User: The target is the ArnR1-like winged helix-turn-helix domain-containing protein from Methanomicrobia.

Target sequence: MNTEGMPLWKGTLDIPPKIGDDTKKMKRGVSTRSRWEIIQDILDVIVTTENRAKKTRIMKMAYLDWKNFQRHFGFLIDSGFIVEIDDPSEGTVYGLTRRGKELRSKLKDLELVVSV

Starting minibinder: MSKKDDEEFKKLLKEAKRIFEELEKLMKSKGLEEFLDDELFKKLIKKFGELKKYAKKASRETRKEFLKFIERIIRSFDDLVDPVFEDKEEEEQ

Folding the sequences together gives this model.
Amino acid sequence: MNTEGMPLWKGTLDIPPKIGDDTKKMKRGVSTRSRWEIIQDILDVIVTTENRAKKTRIMKMAYLDWKNFQRHFGFLIDSGFIVEIDDPSEGTVYGLTRRGKELRSKLKDLELVVSV
Amino acid sequence: MSKKDDEEFKKLLKEAKRIFEELEKLMKSKGLEEFLDDELFKKLIKKFGELKKYAKKASRETRKEFLKFIERIIRSFDDLVDPVFEDKEEEEQ
Repeated sequence: MNTEGMPLWKGTLDIPPKIGDDTKKMKRGVSTRSRWEIIQDILDVIVTTENRAKKTRIMKMAYLDWKNFQRHFGFLIDSGFIVEIDDPSEGTVYGLTRRGKELRSKLKDLELVVSV
Repeated sequence: MSKKDDEEFKKLLKEAKRIFEELEKLMKSKGLEEFLDDELFKKLIKKFGELKKYAKKASRETRKEFLKFIERIIRSFDDLVDPVFEDKEEEEQ
């Protein structure tokens, strides 16, 4: 593993990549999200859709491919943070349980810790 | 550049690290929900509020240490919320 967020080397060749000042675009650049940020985004999408969101909408709005979505979404369901709701008019939708709302709240607090 | 402010920041950072080390023990034994509901997590959040007051005044070296600590927190939490990582740890009995 080379330098954390630094160019690969120091004494070798200076490679001035189009480094792109990566620094401030973490949230928009979905590909660099930490796993807890991905979970937070999933929970946020559900809440902002009135706690009744379709699975594919959650995946799209959280900017996840299917494989990563299934991994994190499955963890949240299996752990009891998200519940499946069979709605006669809307079909299968998903909402946060009480534990899911508490997790979301705690992740907001964690964000305050790690954002400088 | 206040030398006293930098020393206060280092003191607060040391306290935050101690709190987080205790939290890591709880995470390892009790899992994600206990980590987020624990009183230690609340103490850590409060300590970080204090740390941020001094962050702009801290020396470059001290800020670098602070950022490394934040990376450690992120990594520890990511490990906790990733349900599948390595084949050896997924062996069910």

Expert: All structures and outcomes discussed here come from a structural model, so they are plausible predictions that no experiment has checked.

User: What does Phe48Tyr do to the binder?

Expert: It comes out behind the starting design, our first template, in the prediction. Phe48, in the binder's third helix, rests against target Val113, whereas the tyrosine variant has no reliably placed complex. The added hydroxyl may suit this nonpolar contact poorly.

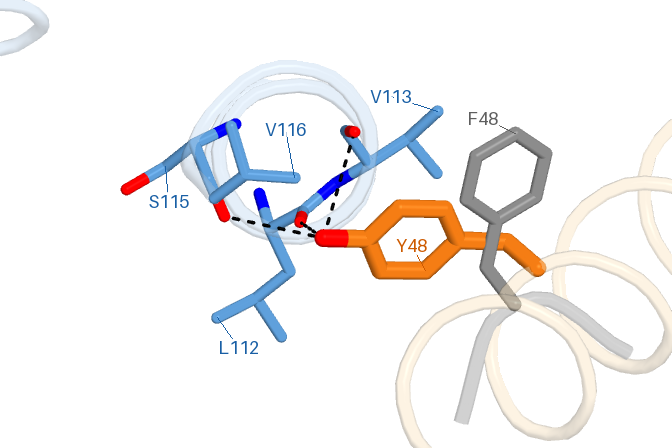
Phe48Tyr near target Leu112, Val113, Ser115 and Val116, with the old side chain gray, the new one orange and target residues blue. The close-ups each come from a single predicted structure, whose polar contacts are dashed; the text counts only contacts that most of the models share.

User: And Phe85Met?

Expert: The prediction is about level, so the template stays. Phe85, in the binder's tail, has no consistent partner, while methionine reaches target Arg35 and Arg71. That gain may be offset by binder Phe77 leaving target Trp36 and binder Asp82 losing its salt bridge to Arg71.

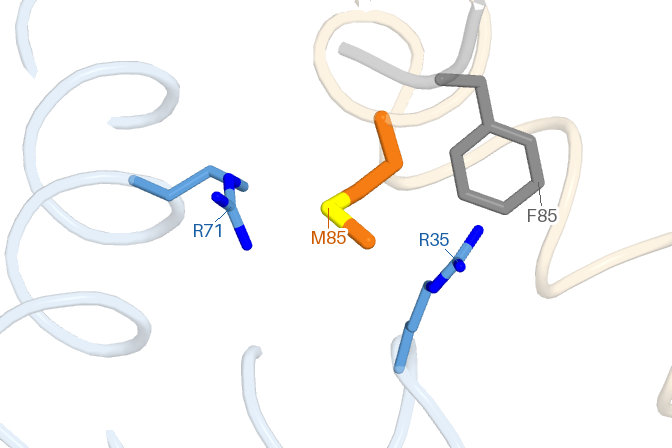
Phe85Met with target Arg35 and Arg71.

User: How about Leu32Phe + Asp78Gln?

Expert: This variant falls behind, with no trustworthy pose. In the template, second-helix Leu32 touches target Phe75 and Phe81, while fourth-helix Asp78 hydrogen-bonds to the backbone of target Arg35 and Trp36. Phenylalanine may crowd the first site, or the longer, neutral glutamine may fit the second poorly.

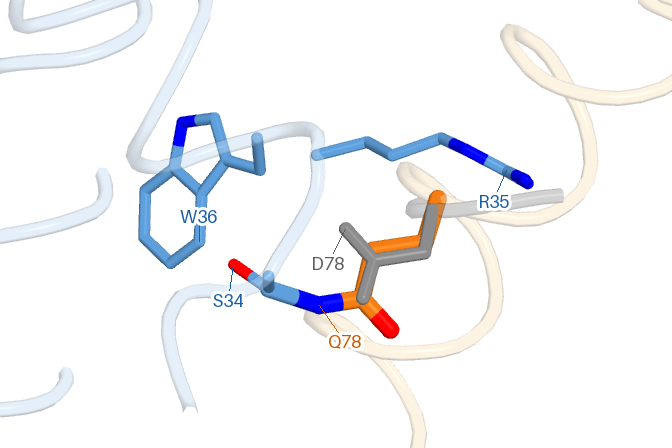
Asp78Gln with target Ser34, Arg35 and Trp36.

User: What happens with Glu33Trp + Lys52Met?

Expert: It also comes out behind, and its placement is uncertain. Binder Glu33 forms a salt bridge with target Arg99, and binder Lys52 hydrogen-bonds to the backbone of target Leu112. The replacements cannot reproduce those interactions, though either mutation could be responsible.

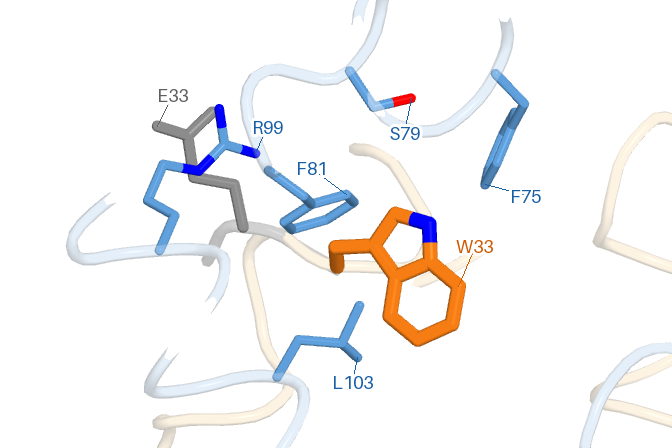
Glu33Trp with target Phe75, Ser79, Phe81, Arg99 and Leu103.

User: What about Asp82Trp?

Expert: It roughly ties with the template and is not kept. The tail's Asp82 forms salt bridges with target Arg35 and Arg71; tryptophan instead lies against both and against target His72. Binder Glu33 gains target Phe81, while binder Leu36 loses a backbone hydrogen bond to target Lys106. Aromatic packing seems to compensate for the lost charge pairing.

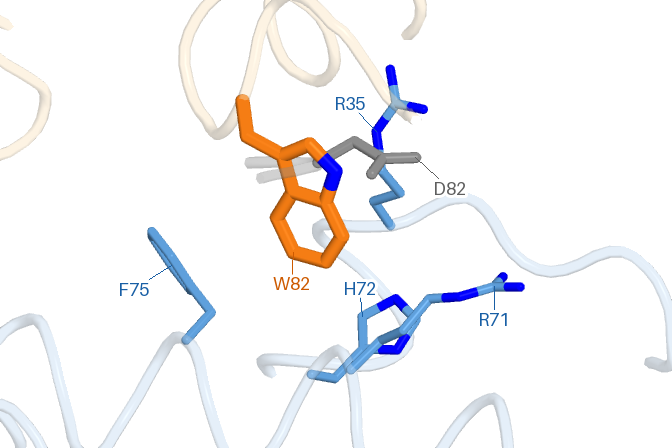
Asp82Trp with target Arg35, Arg71, His72 and Phe75.

User: And Leu36Met?

Expert: The prediction hardly moves. In the second helix, methionine keeps leucine's contact with target Leu103 and the backbone hydrogen bond to target Lys106, but trades packing on Lys106 for target Glu102. Binder Glu33 loses its salt bridge to target Arg99. Leucine stays.

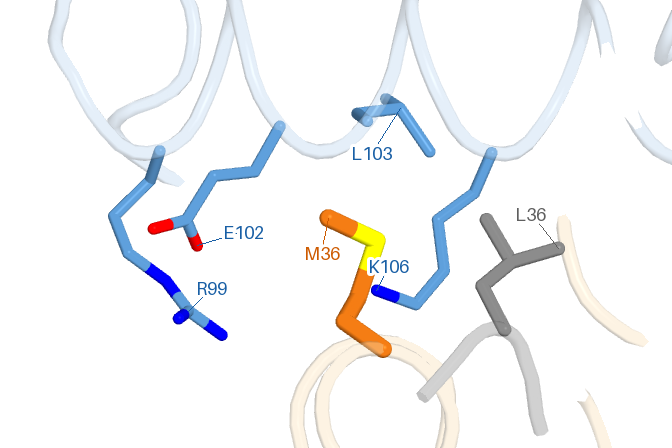
Leu36Met with target Arg99, Glu102, Leu103 and Lys106.

User: What about Leu36Phe?

Expert: Level again, leaving the template unchanged. Like leucine, phenylalanine sits against target Leu103 and Lys106 and retains the backbone hydrogen bond. The site appears to accept several hydrophobic shapes.

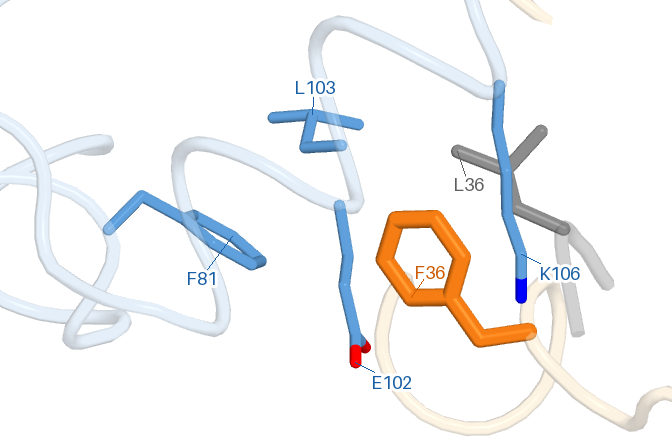
Leu36Phe with target Phe81, Glu102, Leu103 and Lys106.

User: How does Gly49Lys + Ile70Gln fare?

Expert: It comes out ahead in the prediction and becomes the template. In the fourth helix, Ile70 simply touches target Val114, whereas glutamine hydrogen-bonds to the backbone of target Val113 and Ser115. In the third, lysine grazes target Leu112, where glycine has no lasting contact. Binder Ile73 gains Val113, and binder Asp82 loses its salt bridge to target Arg71. The new hydrogen bonds may help, but so may replacing a helix-destabilizing glycine.

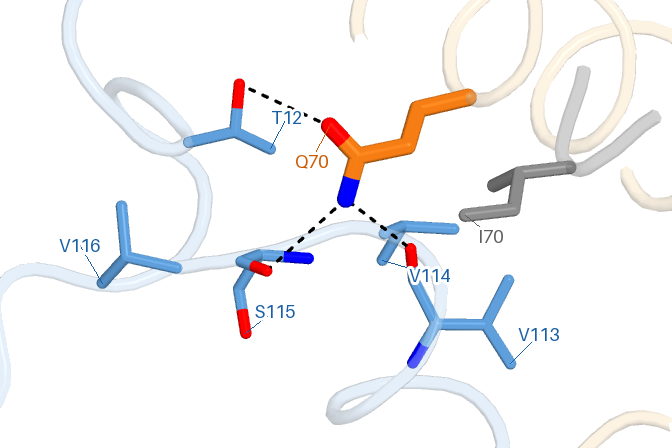
Ile70Gln with target Thr12, Val113, Val114, Ser115 and Val116.

User: On that template, what does Phe48Asp + Pro83Tyr do?

Expert: It lands far behind, without a dependable pose. The tail's Pro83 has no regular partner in this template, but Phe48 covers target Val113. Putting a charge against that valine is a plausible cause, although the tyrosine may contribute.

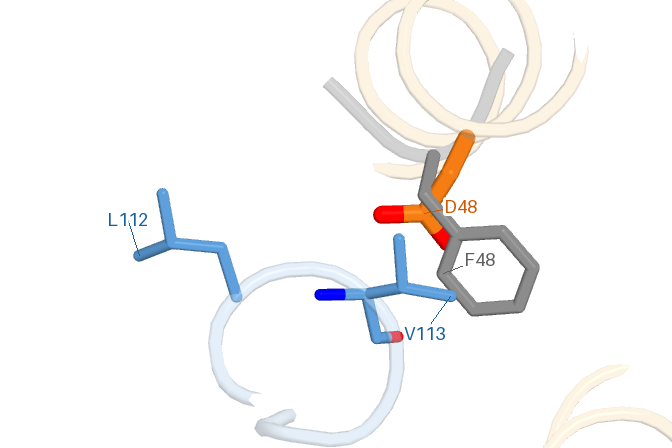
Phe48Asp with target Leu112 and Val113.

User: And Phe35Val?

Expert: The prediction puts it far ahead, making it the new template. Neither side chain at this second-helix position consistently touches the target. Elsewhere, binder Asp37 and Phe41 gain contact with target Lys106 and Val113, respectively, while binder Leu32 and Glu33 lose packing on target Phe81 and Arg99. A smaller residue may let the helices settle differently, but the contacts do not explain so large a gain.

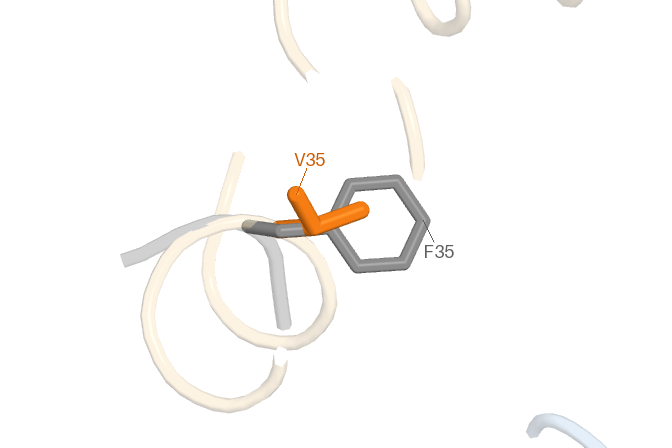
Phe35Val, with no target residue near enough to draw.

User: What about Lys49Arg + Asp78Glu?

Expert: This pair comes out far behind. Arginine touches target Leu112 just as lysine does. Glutamate keeps target Ser34 but loses Asp78's packing on target Arg35 and its hydrogen bonds to Arg35 and Trp36. Binder Phe41 and Ile73 lose target Val113 and Val114, respectively, though binder Val84 and Phe85 gain target Phe75. Since the charge is unchanged, glutamate's extra length is the likely problem, but it is not tested alone.

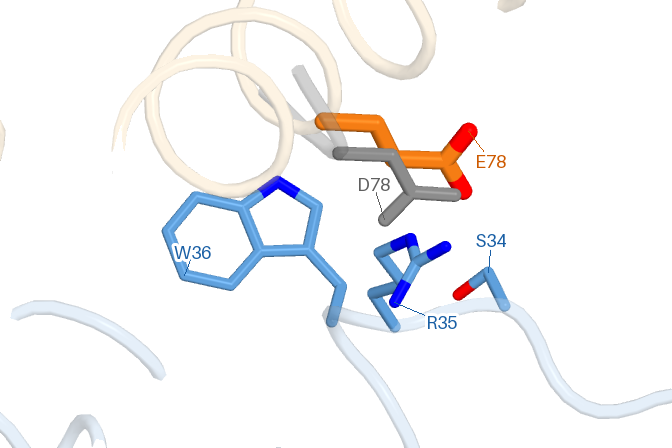
Asp78Glu with target Ser34, Arg35 and Trp36.

User: And Ile45His + Gln70Ser?

Expert: The variant falls behind, and its pose shifts. Third-helix histidine adds target Val113 to isoleucine's contact with target Asp109. Serine only brushes target Val114 and Val116, perhaps being too short for glutamine's backbone hydrogen bonds. Binder Leu36, Phe66 and Leu67 gain contacts, but binder Lys49, Lys52 and Ile73 lose theirs with target Leu112, Ser115 and Val113, respectively. Either mutation could drive the shift.

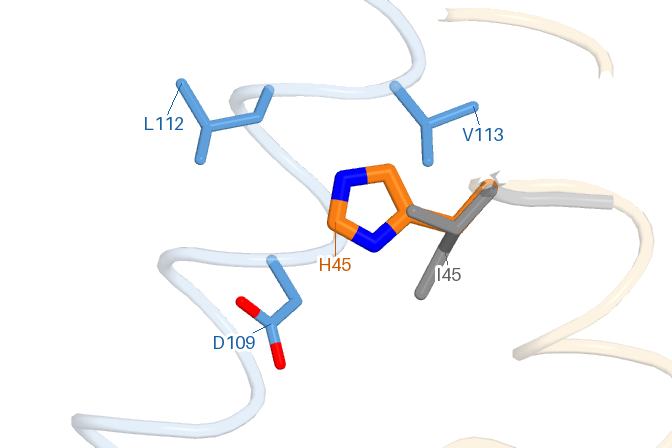
Ile45His with target Asp109, Leu112 and Val113, the old binder overlaid on the new pose.

User: How about Ile45Val + Ala55Tyr?

Expert: It comes out ahead and takes over as the template. Valine keeps target Asp109 and adds target Val113. Farther along the third helix, tyrosine reaches target Val116, which alanine does not, and binder Leu36 gains target Leu107. Broader hydrophobic coverage may explain the gain. The histidine variant also reaches Val113, so that contact alone is no guarantee, and neither mutation can take sole credit.

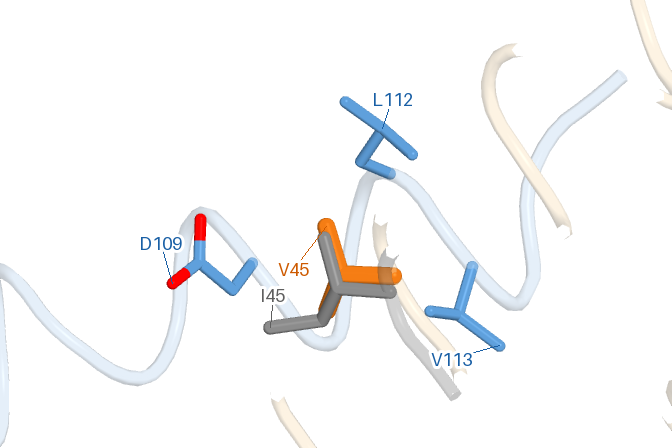
Ile45Val with target Asp109, Leu112 and Val113.

User: What does Asp82Glu do?

Expert: It trails the template in the prediction. Asp82 has no persistent target contact by now, and glutamate only skims target Arg35 without forming a salt bridge. The contacts leave the drop unexplained.

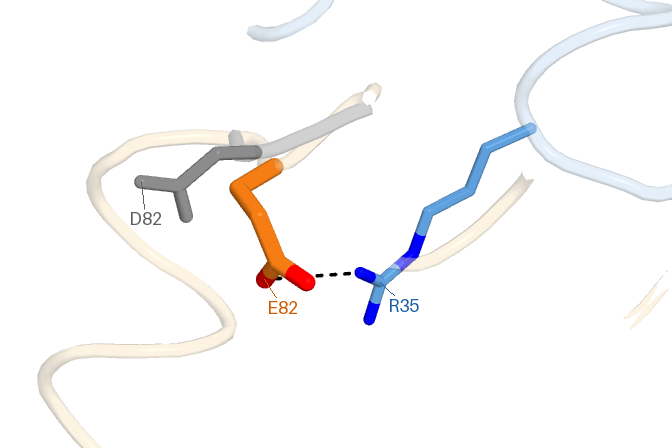
Asp82Glu with target Arg35, the old binder overlaid on the new pose.

User: And Asp37Leu + Phe85Met?

Expert: That comes out behind too. Leucine lies against target Glu102 and Lys106 but gives up Asp37's salt bridge to Lys106. Methionine trades phenylalanine's contact with target Gly74 for target Arg71, His72 and Phe75, while binder Phe41 loses target Val113 and binder Val81 loses Phe75. Phe85Met alone is neutral on the starting template, which tentatively points to the lost salt bridge.

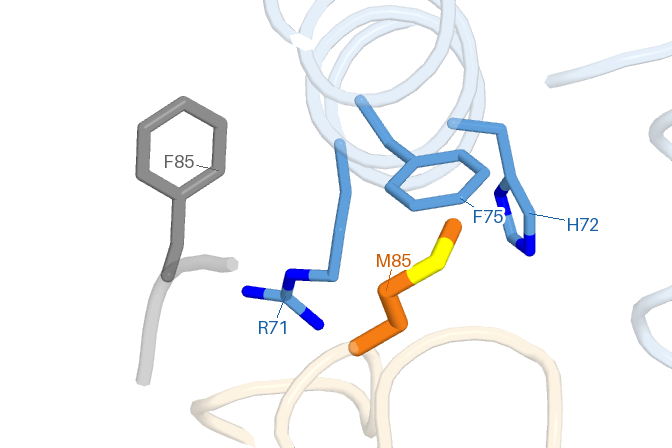
Phe85Met with target Arg71, His72 and Phe75, the old binder overlaid on the new pose.

User: What about Leu51Val + Ser59Thr?

Expert: It is about even, so the template stands. Neither third-helix position 51 nor loop position 59 engages the target steadily before or after, which fits the lack of effect.

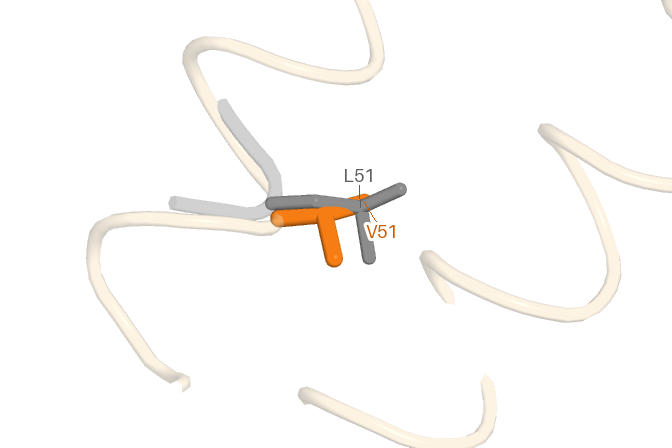
Leu51Val, with no target residue close enough to show.

User: And Glu92Asn?

Expert: The prediction is essentially unchanged, and the mutation is not kept. Neither residue, near the end of the binder's tail, holds a contact with the target, so the charge seems unimportant.

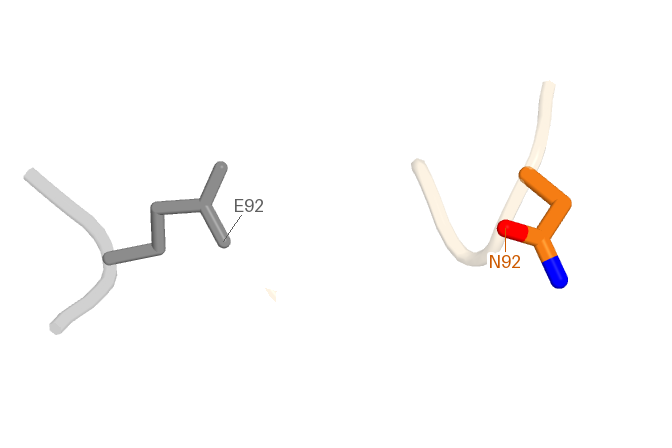
Glu92Asn, the old binder overlaid on the new pose, with no target residue in drawing range.

User: Which design is best overall?

Expert: The one carrying Phe35Val + Ile45Val + Gly49Lys + Ala55Tyr + Ile70Gln. It comes out far ahead of the start in the prediction, with a confidently modelled interface.

Final sequence: MSKKDDEEFKKLLKEAKRIFEELEKLMKSKGLEEVLDDELFKKLVKKFKELKKYYKKASRETRKEFLKFQERIIRSFDDLVDPVFEDKEEEEQ

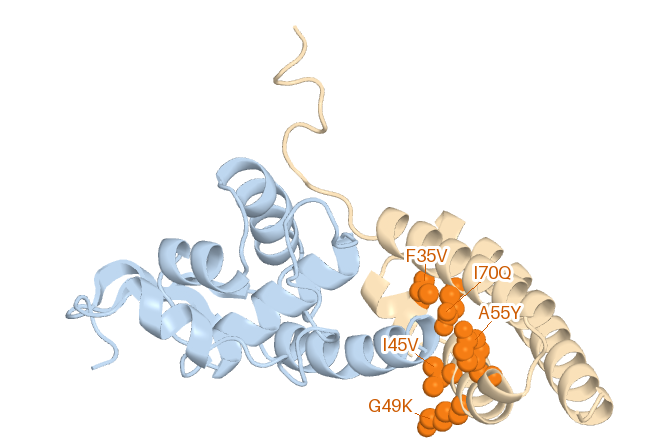
The whole final complex, target pale blue and binder pale orange, with side chains that differ from the start as orange spheres.

User: What does this target want from a binder?

Expert: The predictions favor hydrophobic cover along the target's C-terminal stretch, from Leu103 to Val116. Binder Leu32, Leu36, Phe41, Val45, Phe48, Tyr55, Ile73, Ile74 and Phe77 supply it, with position 36 tolerating methionine or phenylalanine. Lys49 adds contact with target Leu112, and valine is preferred over phenylalanine at position 35, away from the interface.

They also favor polar side chains of suitable reach: binder Gln70 and Lys52 for the target backbone between Leu112 and Ser115, and the short Asp78 for the backbone of target Arg35 and Trp36. Binder Glu33 and Asp37 provide negative partners for target Arg99 and Lys106, and binder Val81 covers target Trp36, Ile39 and Phe75.

The predictions argue against polar groups at position 48 and glutamate at 82. Lengthening Asp78, shortening Gln70 or removing the charges at 33, 37 and 52 also looks risky, though that evidence comes from paired mutations. Extra contacts from the binder's tail bring no predicted gain in these variants.